The target was a Cyanovirin-N domain-containing protein from Sordariomycetes, possibly a single domain of it.

Target sequence: MLFGRDFIPTVLALALSATSAEATIAIGTAAGFNVMWVDGTDPCRWTRINNQPDNPCNIHLANGLSGNGFKYMLEGCGGPLWLVNDDGSFNSNCRSASANLACNVHRTYLC

Starting nanobody (numbered sequentially along the chain): QVQLQESGGGLVQAGGSLRLSCAASGRIDSSYDLAWFRQTPGKEREFVAAIIWSRGIILYADSVKGRLTISRGNAKNTVSLQMNVLKPDDTAVYYCAARRYRPRGEIFYWGQGTQVTVSS

Co-folded model of the target and the binder:
């Protein structure tokens, strides 16, 4: 008779704080577009913001970045840049960080 | 066409408070976002806080959230930055800015800056 062996489910809810604040986001240009991607991941898998002559700020991305699945919005174009999260909260200030990368990707900022 | 003037900077002990004010002359209306930026020597100017009309929100950089408060001033065409629990890392030149979004880029107007120094 096997009574009293209650299985207590471990409520280890992995509260994965998907902290997009820890990712560094690269901003740049590629293929005639303004683009962004997760710094340290493949720059050839950039996400398009809009077409280059247009202002890349205040643009809602259609899809999350390939490197982490999150969406961001660039702010401050014409002056110092900062990045906001999809919910409108502050993510980071940006800094100039020019580099020529694979796939003719040109990085201009890190956020 | 827009001129901005900051005031209220100075020297304060860590943990102290300051209130910055910015007066705008010229044609400032509700189509302009109002913001504060800061700059330390050798670094680029960085965002601190803004009132963003286009999204109806107030936004703060994480490093100042809960300590600094942006608001419209009592006088017409003014914006204020209440700075509490100041840290040595808050030492910078603080700039008032007004911006208006354009499809080809934003137009920024800048004040001359006011120095804030927080001693330990």
């Amino acid at each position: 008779m096997l009574f009293g062996r209650d299985f207590i489910p471990t409520v280890l809810a992995l509260a994965l704080s998907a902290t997009s604040a820890e990712a560094t986001i690269a901003i740049g240009t590629a293929a005639g577009f303004n683009v962004m991607w997760v710094d340290g991941t493949d720059p050839c898998r950039w996400t398009r913001i809009n077409n280059q002559p247009d202002n890349p700020c205040n643009i809602h991305l259609a899809n999350g970045l390939s490197g982490n699945g999150f969406k961001y919005m660039l702010e401050g174009c014409g002056g110092p840049l900062w990045l906001v999260n999809d919910d409108g909260s502050f993510n980071s200030n940006c800094r100039s960080a020019s580099a020529n990368l694979a796939c003719n990707v040109h990085r201009t900022y890190l956020c | 066409q827009v001129q901005l003037q900051e005031s209220g900077g100075g020297l304060v002990q860590a943990g102290g408070s300051l209130r910055l004010s910015c007066a705008a002359s010229g044609r400032i209306d509700s189509s302009y976002d109002l913001a504060w930026f800061r700059q330390t020597p050798g670094k680029e100017r960085e965002f601190v806080a803004a009132i963003i009309w286009s999204r109806g929100i107030i936004l703060y950089a994480d490093s100042v959230k809960g300590r600094l408060t942006i608001s419209r001033g009592n006088a017409k065409n003014t914006v204020s930055l209440q700075m509490n629990v100041l840290k040595p890392d808050d030492t910078a030149v603080y700039y008032c800015a007004a911006r208006r979004y354009r499809p080809r880029g934003e137009i920024f107007y800048w004040g001359q800056g006011t120095q804030v120094t927080v001693s330990s």

Every structure and binding outcome described here was predicted by computation, not measured.

## Candidate 1: L59W and P103K

L59W and P103K gave a better predicted interface than the starting design, and this candidate became the reference. In CDR2, L59 had packed against target W82, S89 and F90. The larger tryptophan kept W82, reached E75 and V84, and hydrogen-bonded to the G88 backbone. In CDR3, K103 preserved the backbone hydrogen bond with target N55 and added packing against the acidic D54. Either mutation could have supplied the gain.

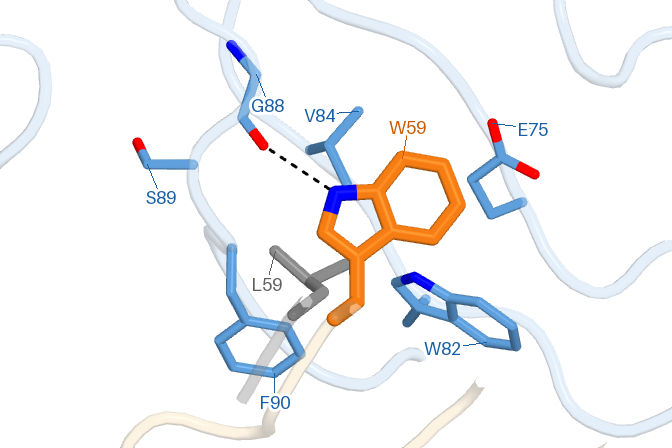
L59W with target E75, W82, V84, G88, S89 and F90, showing the old side chain in gray, the new one in orange and target residues in blue. Dashes in these pictures mark polar contacts in a single prediction; the text goes by what most predictions agree on, which may be fewer bonds.

## Candidate 2: Y101R and F108Y

Y101R with F108Y was predicted to disfavor complex formation. In CDR3, R101 traded contact with target N55 for N58 and a salt bridge to E75, while Y108 added a hydrogen bond to the target G76 backbone. However, binder R104 lost its salt bridge to target D54, which may have outweighed these additions.

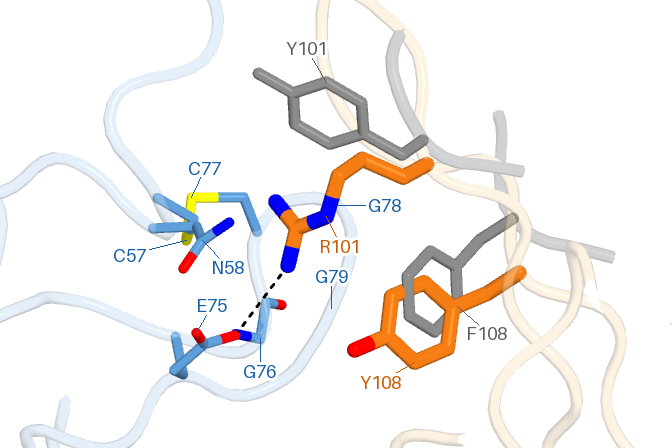
F108Y and Y101R with target C57, N58 and E75 to G79.

## Candidate 3: R99Y and F108T

For predicted binding, R99Y with F108T was strongly detrimental, and no reliable pose emerged. The pair removed a CDR3 salt bridge to target E75 and the ring lying on target G78 and G79. Glycines leave their backbone exposed, a surface that a flat ring probably covers better than threonine does.

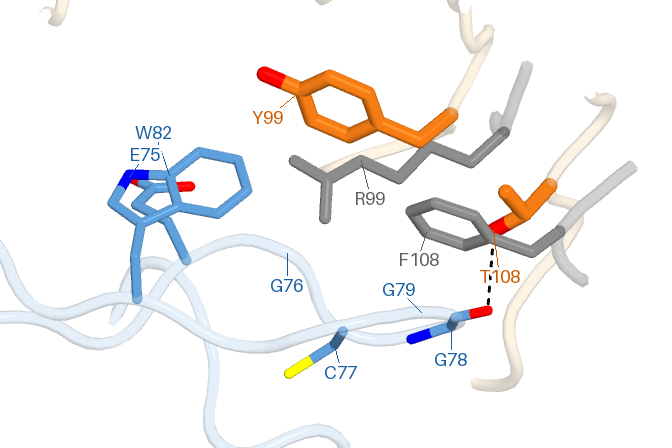
F108T and R99Y with target E75 to G79 and W82.

## Candidate 4: A50F and E106Y

With A50F and E106Y in place, the binder was expected to bind much more loosely and could not be confidently positioned. A50 in CDR2 had packed against target W82, and E106 in CDR3 had hydrogen-bonded to the target C77 backbone. Either aromatic replacement may have been too bulky.

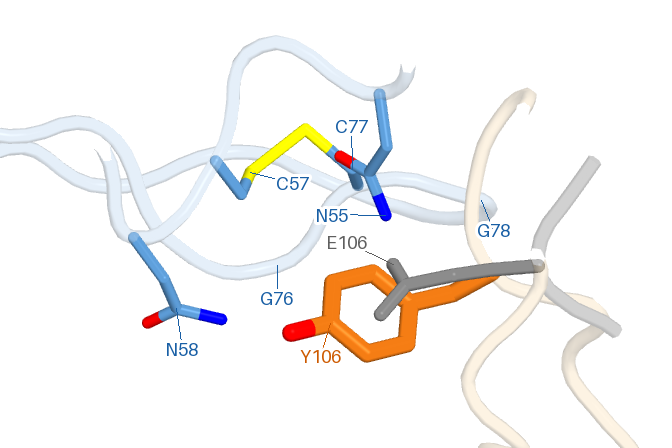
E106Y, laid onto the earlier design's pose, with target N55, C57, N58 and G76 to G78.

## Candidate 5: K103Y and F108V

K103Y and F108V produced a worse modelled interface than the reference. Y103 hydrogen-bonded to target D54, but the smaller V108 retained only G78 of the two target glycines. Binder R99 and E106 also lost their bonds to target E75 and C77, respectively, suggesting a looser fit along CDR3.

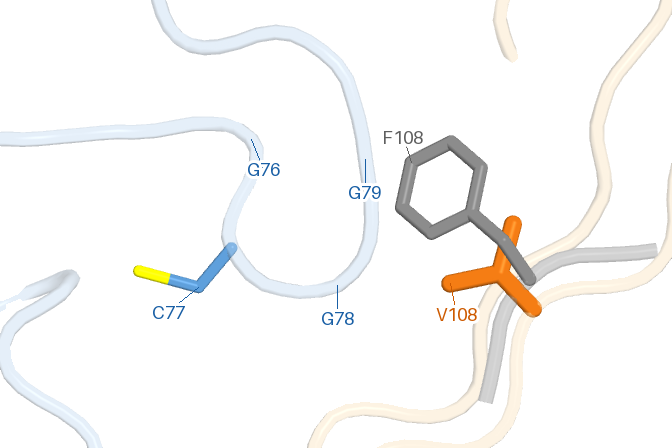
F108V with target G76 to G79.

## Candidate 6: I57R and R102K

I57R with R102K was predicted to favor complex formation, and both were carried forward. In CDR2, I57 had made no stable contact, whereas the longer arginine reached target G88 and hydrogen-bonded to its backbone. K102 kept the existing backbone bond to target N55. The new reach was a plausible cause, although neither mutation was tested alone.

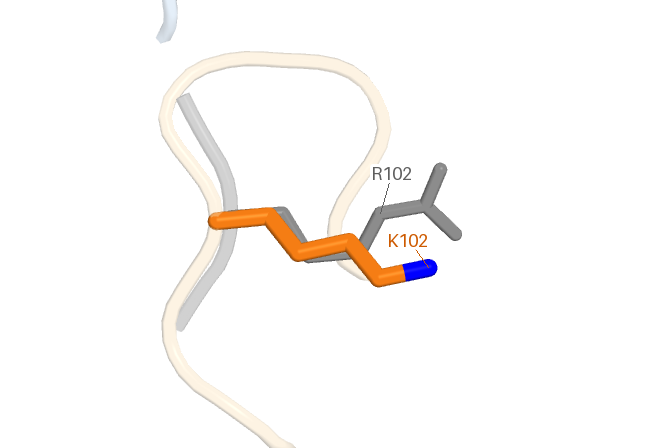
R102K, with no target residue close enough to be drawn.

## Candidate 7: R99F

R99F was about neutral for predicted binding, and the reference was retained. Phenylalanine gave up the salt bridge to target E75 and the hydrogen bond to the C77 backbone, forming no lasting contact itself. Binder Y101 gained hydrogen bonds to target N58 and E75, which may have compensated.

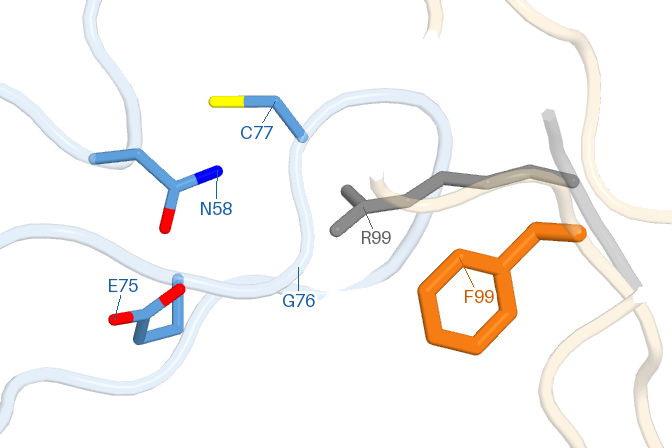
R99F with target N58, E75, G76 and C77.

## Candidate 8: R104D and F108Y

Carrying R104D and F108Y, the binder was expected to bind far more weakly, with no dependable pose. R104 in CDR3 had packed against target P53 and formed a salt bridge with D54, so aspartate probably replaced attraction with repulsion. The added hydroxyl at position 108, beside the target glycines, may also have contributed.

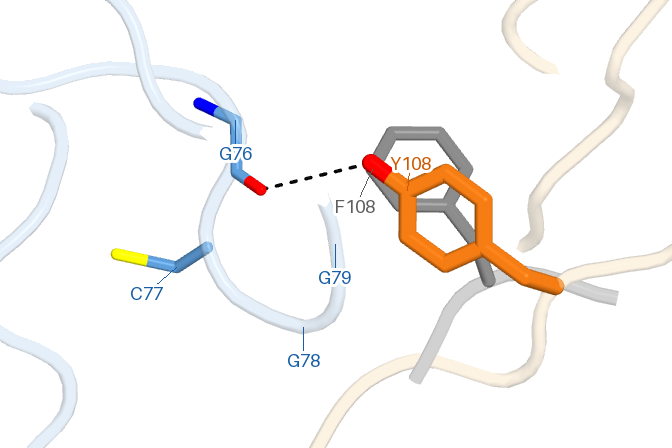
F108Y with target G76 to G79.

## Candidate 9: R57Q and W59Y

The predicted interface with R57Q and W59Y was far worse than that of the reference. The shorter Q57 only grazed target G88, and Y59 packed against E75, W82 and V84 without bonding to G88. Losing both hydrogen bonds to that backbone likely loosened CDR2.

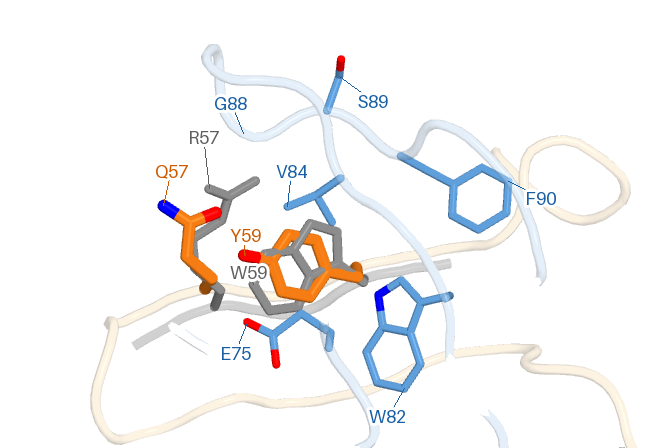
W59Y and R57Q with target E75, W82, V84, G88, S89 and F90.

## Candidate 10: R55E and K103T

R55E with K103T strongly disfavored the modelled complex, leaving its pose uncertain. R55 in CDR2 had packed against target N58 and M73, and K103 had by now formed a salt bridge with target D54. Removing two positive charges and adding a negative one probably suited a site containing D54 and E75 poorly.

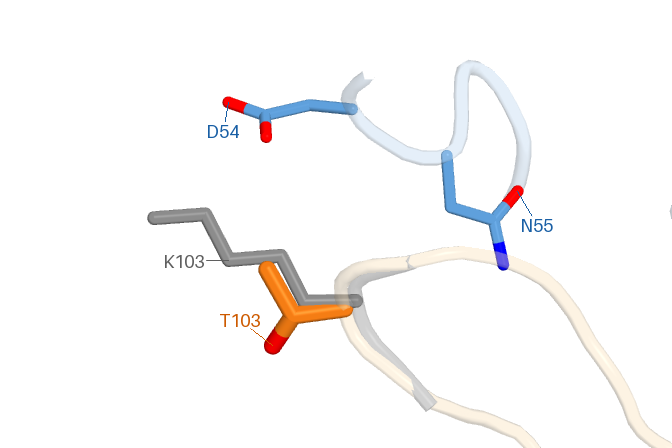
K103T with target D54 and N55.

## Candidate 11: R99G and Y101F

R99G with Y101F was detrimental to predicted binding, and the pose shifted. G99 lost the arginine's bonds to target E75 and C77, while F101 moved from target N58 to W82. Glycine's flexibility and the missing tyrosine hydroxyl may each have unsettled CDR3.

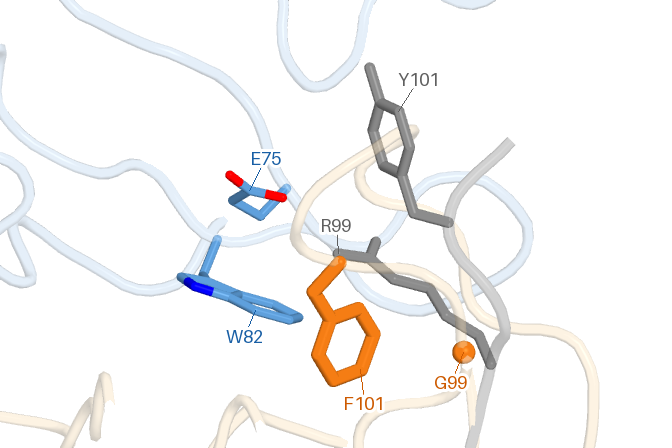
Y101F and R99G with target E75 and W82, the old binder laid onto the new pose.

## Candidate 12: R99L

With R99L, the binder was expected to bind more tightly, and it became the reference. Leucine surrendered the bonds to target E75 and C77 and only brushed G76. Meanwhile, binder Y101 gained packing against target C57, and binder W59 against W82. As with R99F, the salt bridge was dispensable, and leucine may have let neighboring residues settle better.

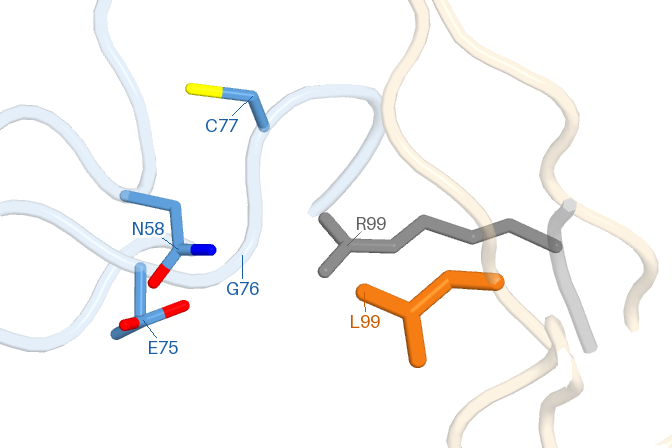
R99L with target N58, E75, G76 and C77.

## Candidate 13: D33T and L34I

D33T and L34I improved the predicted interface over the reference and were kept. Neither CDR1 position made stable contact with the target before or after. Binder L99 now packed against target G76, but two framework contacts were lost, so the contacts did not clearly explain the gain.

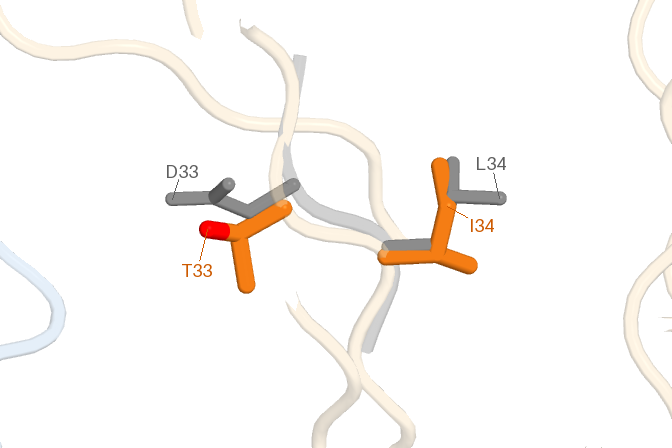
D33T and L34I, with no target residue close enough to be drawn.

## Candidate 14: K103R and F108T

K103R with F108T was predicted to disfavor complex formation strongly. R103 kept the salt bridge to target D54 and the backbone bond with N55, although it no longer packed against D54. T108 scarcely reached target C77, G78 and G79, which phenylalanine had covered, making the lost ring the likelier cause.

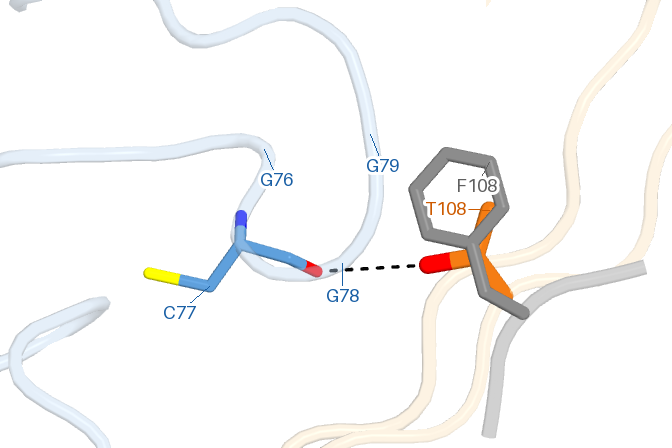
F108T with target G76 to G79.

## Candidate 15: A50F and R104F

For modelled binding, A50F with R104F was highly detrimental, and no credible pose was found. F104 could not replace the salt bridge to target D54, and F50 may have crowded target W82. Neither effect was isolated.

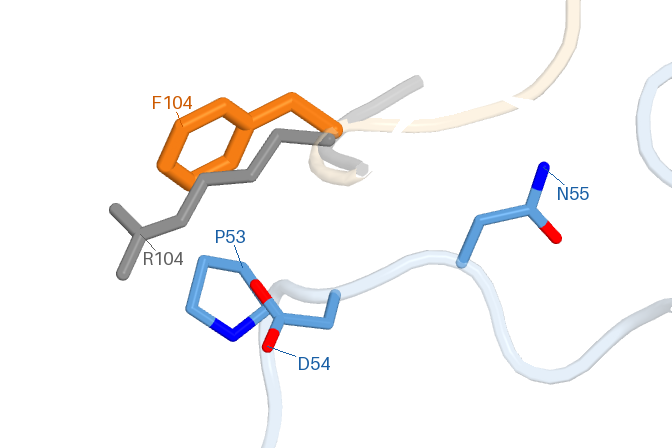
R104F with target P53, D54 and N55.

## Candidate 16: Y101K and K103R

Once Y101K and K103R were introduced, predicted binding became much weaker and the pose unreliable. In the reference, Y101 packed against target N55, C57, N58 and E75 to C77, and hydrogen-bonded to E75 and the G76 backbone. A flexible lysine probably could not fill that site, while K103R at least conserved the charge facing target D54.

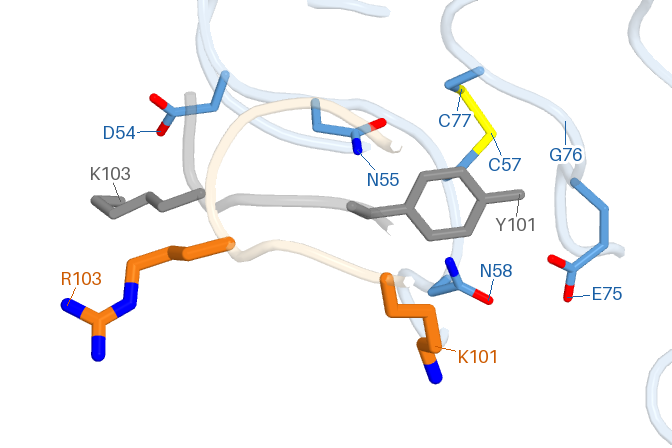
Y101K and K103R with target D54, N55, C57, N58 and E75 to C77.

## Candidate 17: K102T and K103P

K102T and K103P gave a far poorer predicted interface than the reference, without a trustworthy pose. K102 had made only marginal contact with target N55, whereas K103 held the salt bridge to D54. Restoring the starting proline removed that charge pair, the more evident loss.

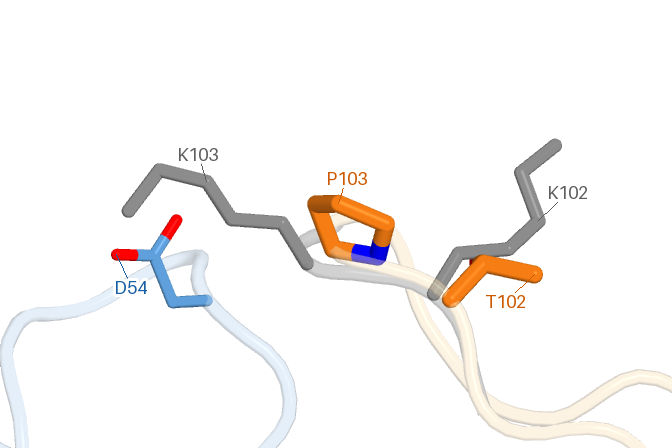
K103P and K102T with target D54.

## Candidate 18: Y101I and K103H

Y101I with K103H was computed to disfavor the complex heavily, and the binder's placement was unresolved. Isoleucine lacked the ring and hydroxyl that had engaged target E75 and its surroundings. Histidine, shorter than lysine and mostly uncharged, was unlikely to preserve the salt bridge to target D54.

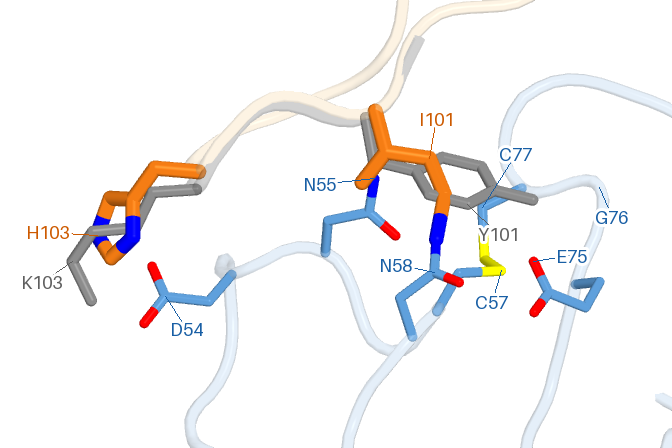
Y101I and K103H with target D54, N55, C57, N58 and E75 to C77.

## Final design and target preferences

Candidate 13 was the best overall, combining D33T, L34I, I57R, L59W, R99L, R102K and P103K. Its interface was confidently predicted and far better than that of the starting design.

Final sequence: QVQLQESGGGLVQAGGSLRLSCAASGRIDSSYTIAWFRQTPGKEREFVAAIIWSRGRIWYADSVKGRLTISRGNAKNTVSLQMNVLKPDDTAVYYCAALRYKKRGEIFYWGQGTQVTVSS

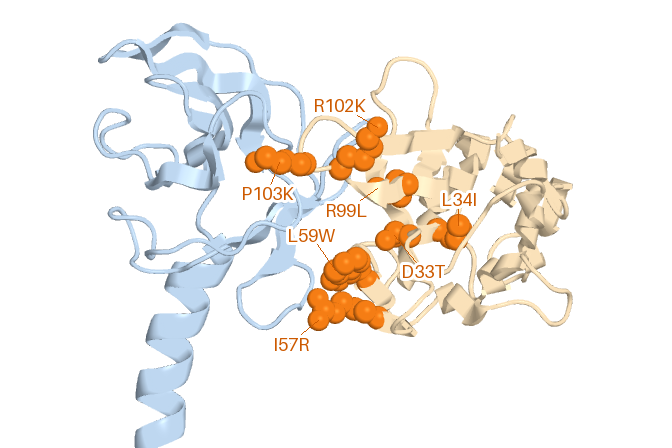
The final complex, with the target in pale blue, the binder in pale orange and side chains that differ from the start as orange spheres.

The predictions favored aromatic packing around target P80, W82 and F90, supplied by binder framework residues F37, F47 and W110 and by W59 in CDR2, which also hydrogen-bonded to the target G88 backbone. In CDR3, they favored positive K103 and R104 beside target D54, tyrosine at 101 to pack and hydrogen-bond around target E75, and phenylalanine at 108 over target C77 to G79. Leucine was preferred at binder position 99, where no salt bridge was needed.

Designs were predicted to fare worse with bulk at binder position 50, smaller side chains or tyrosine at 108, replacement of Y101, or loss of the positive charges facing target D54. These cautions came from paired mutations, so the share of each remained an inference.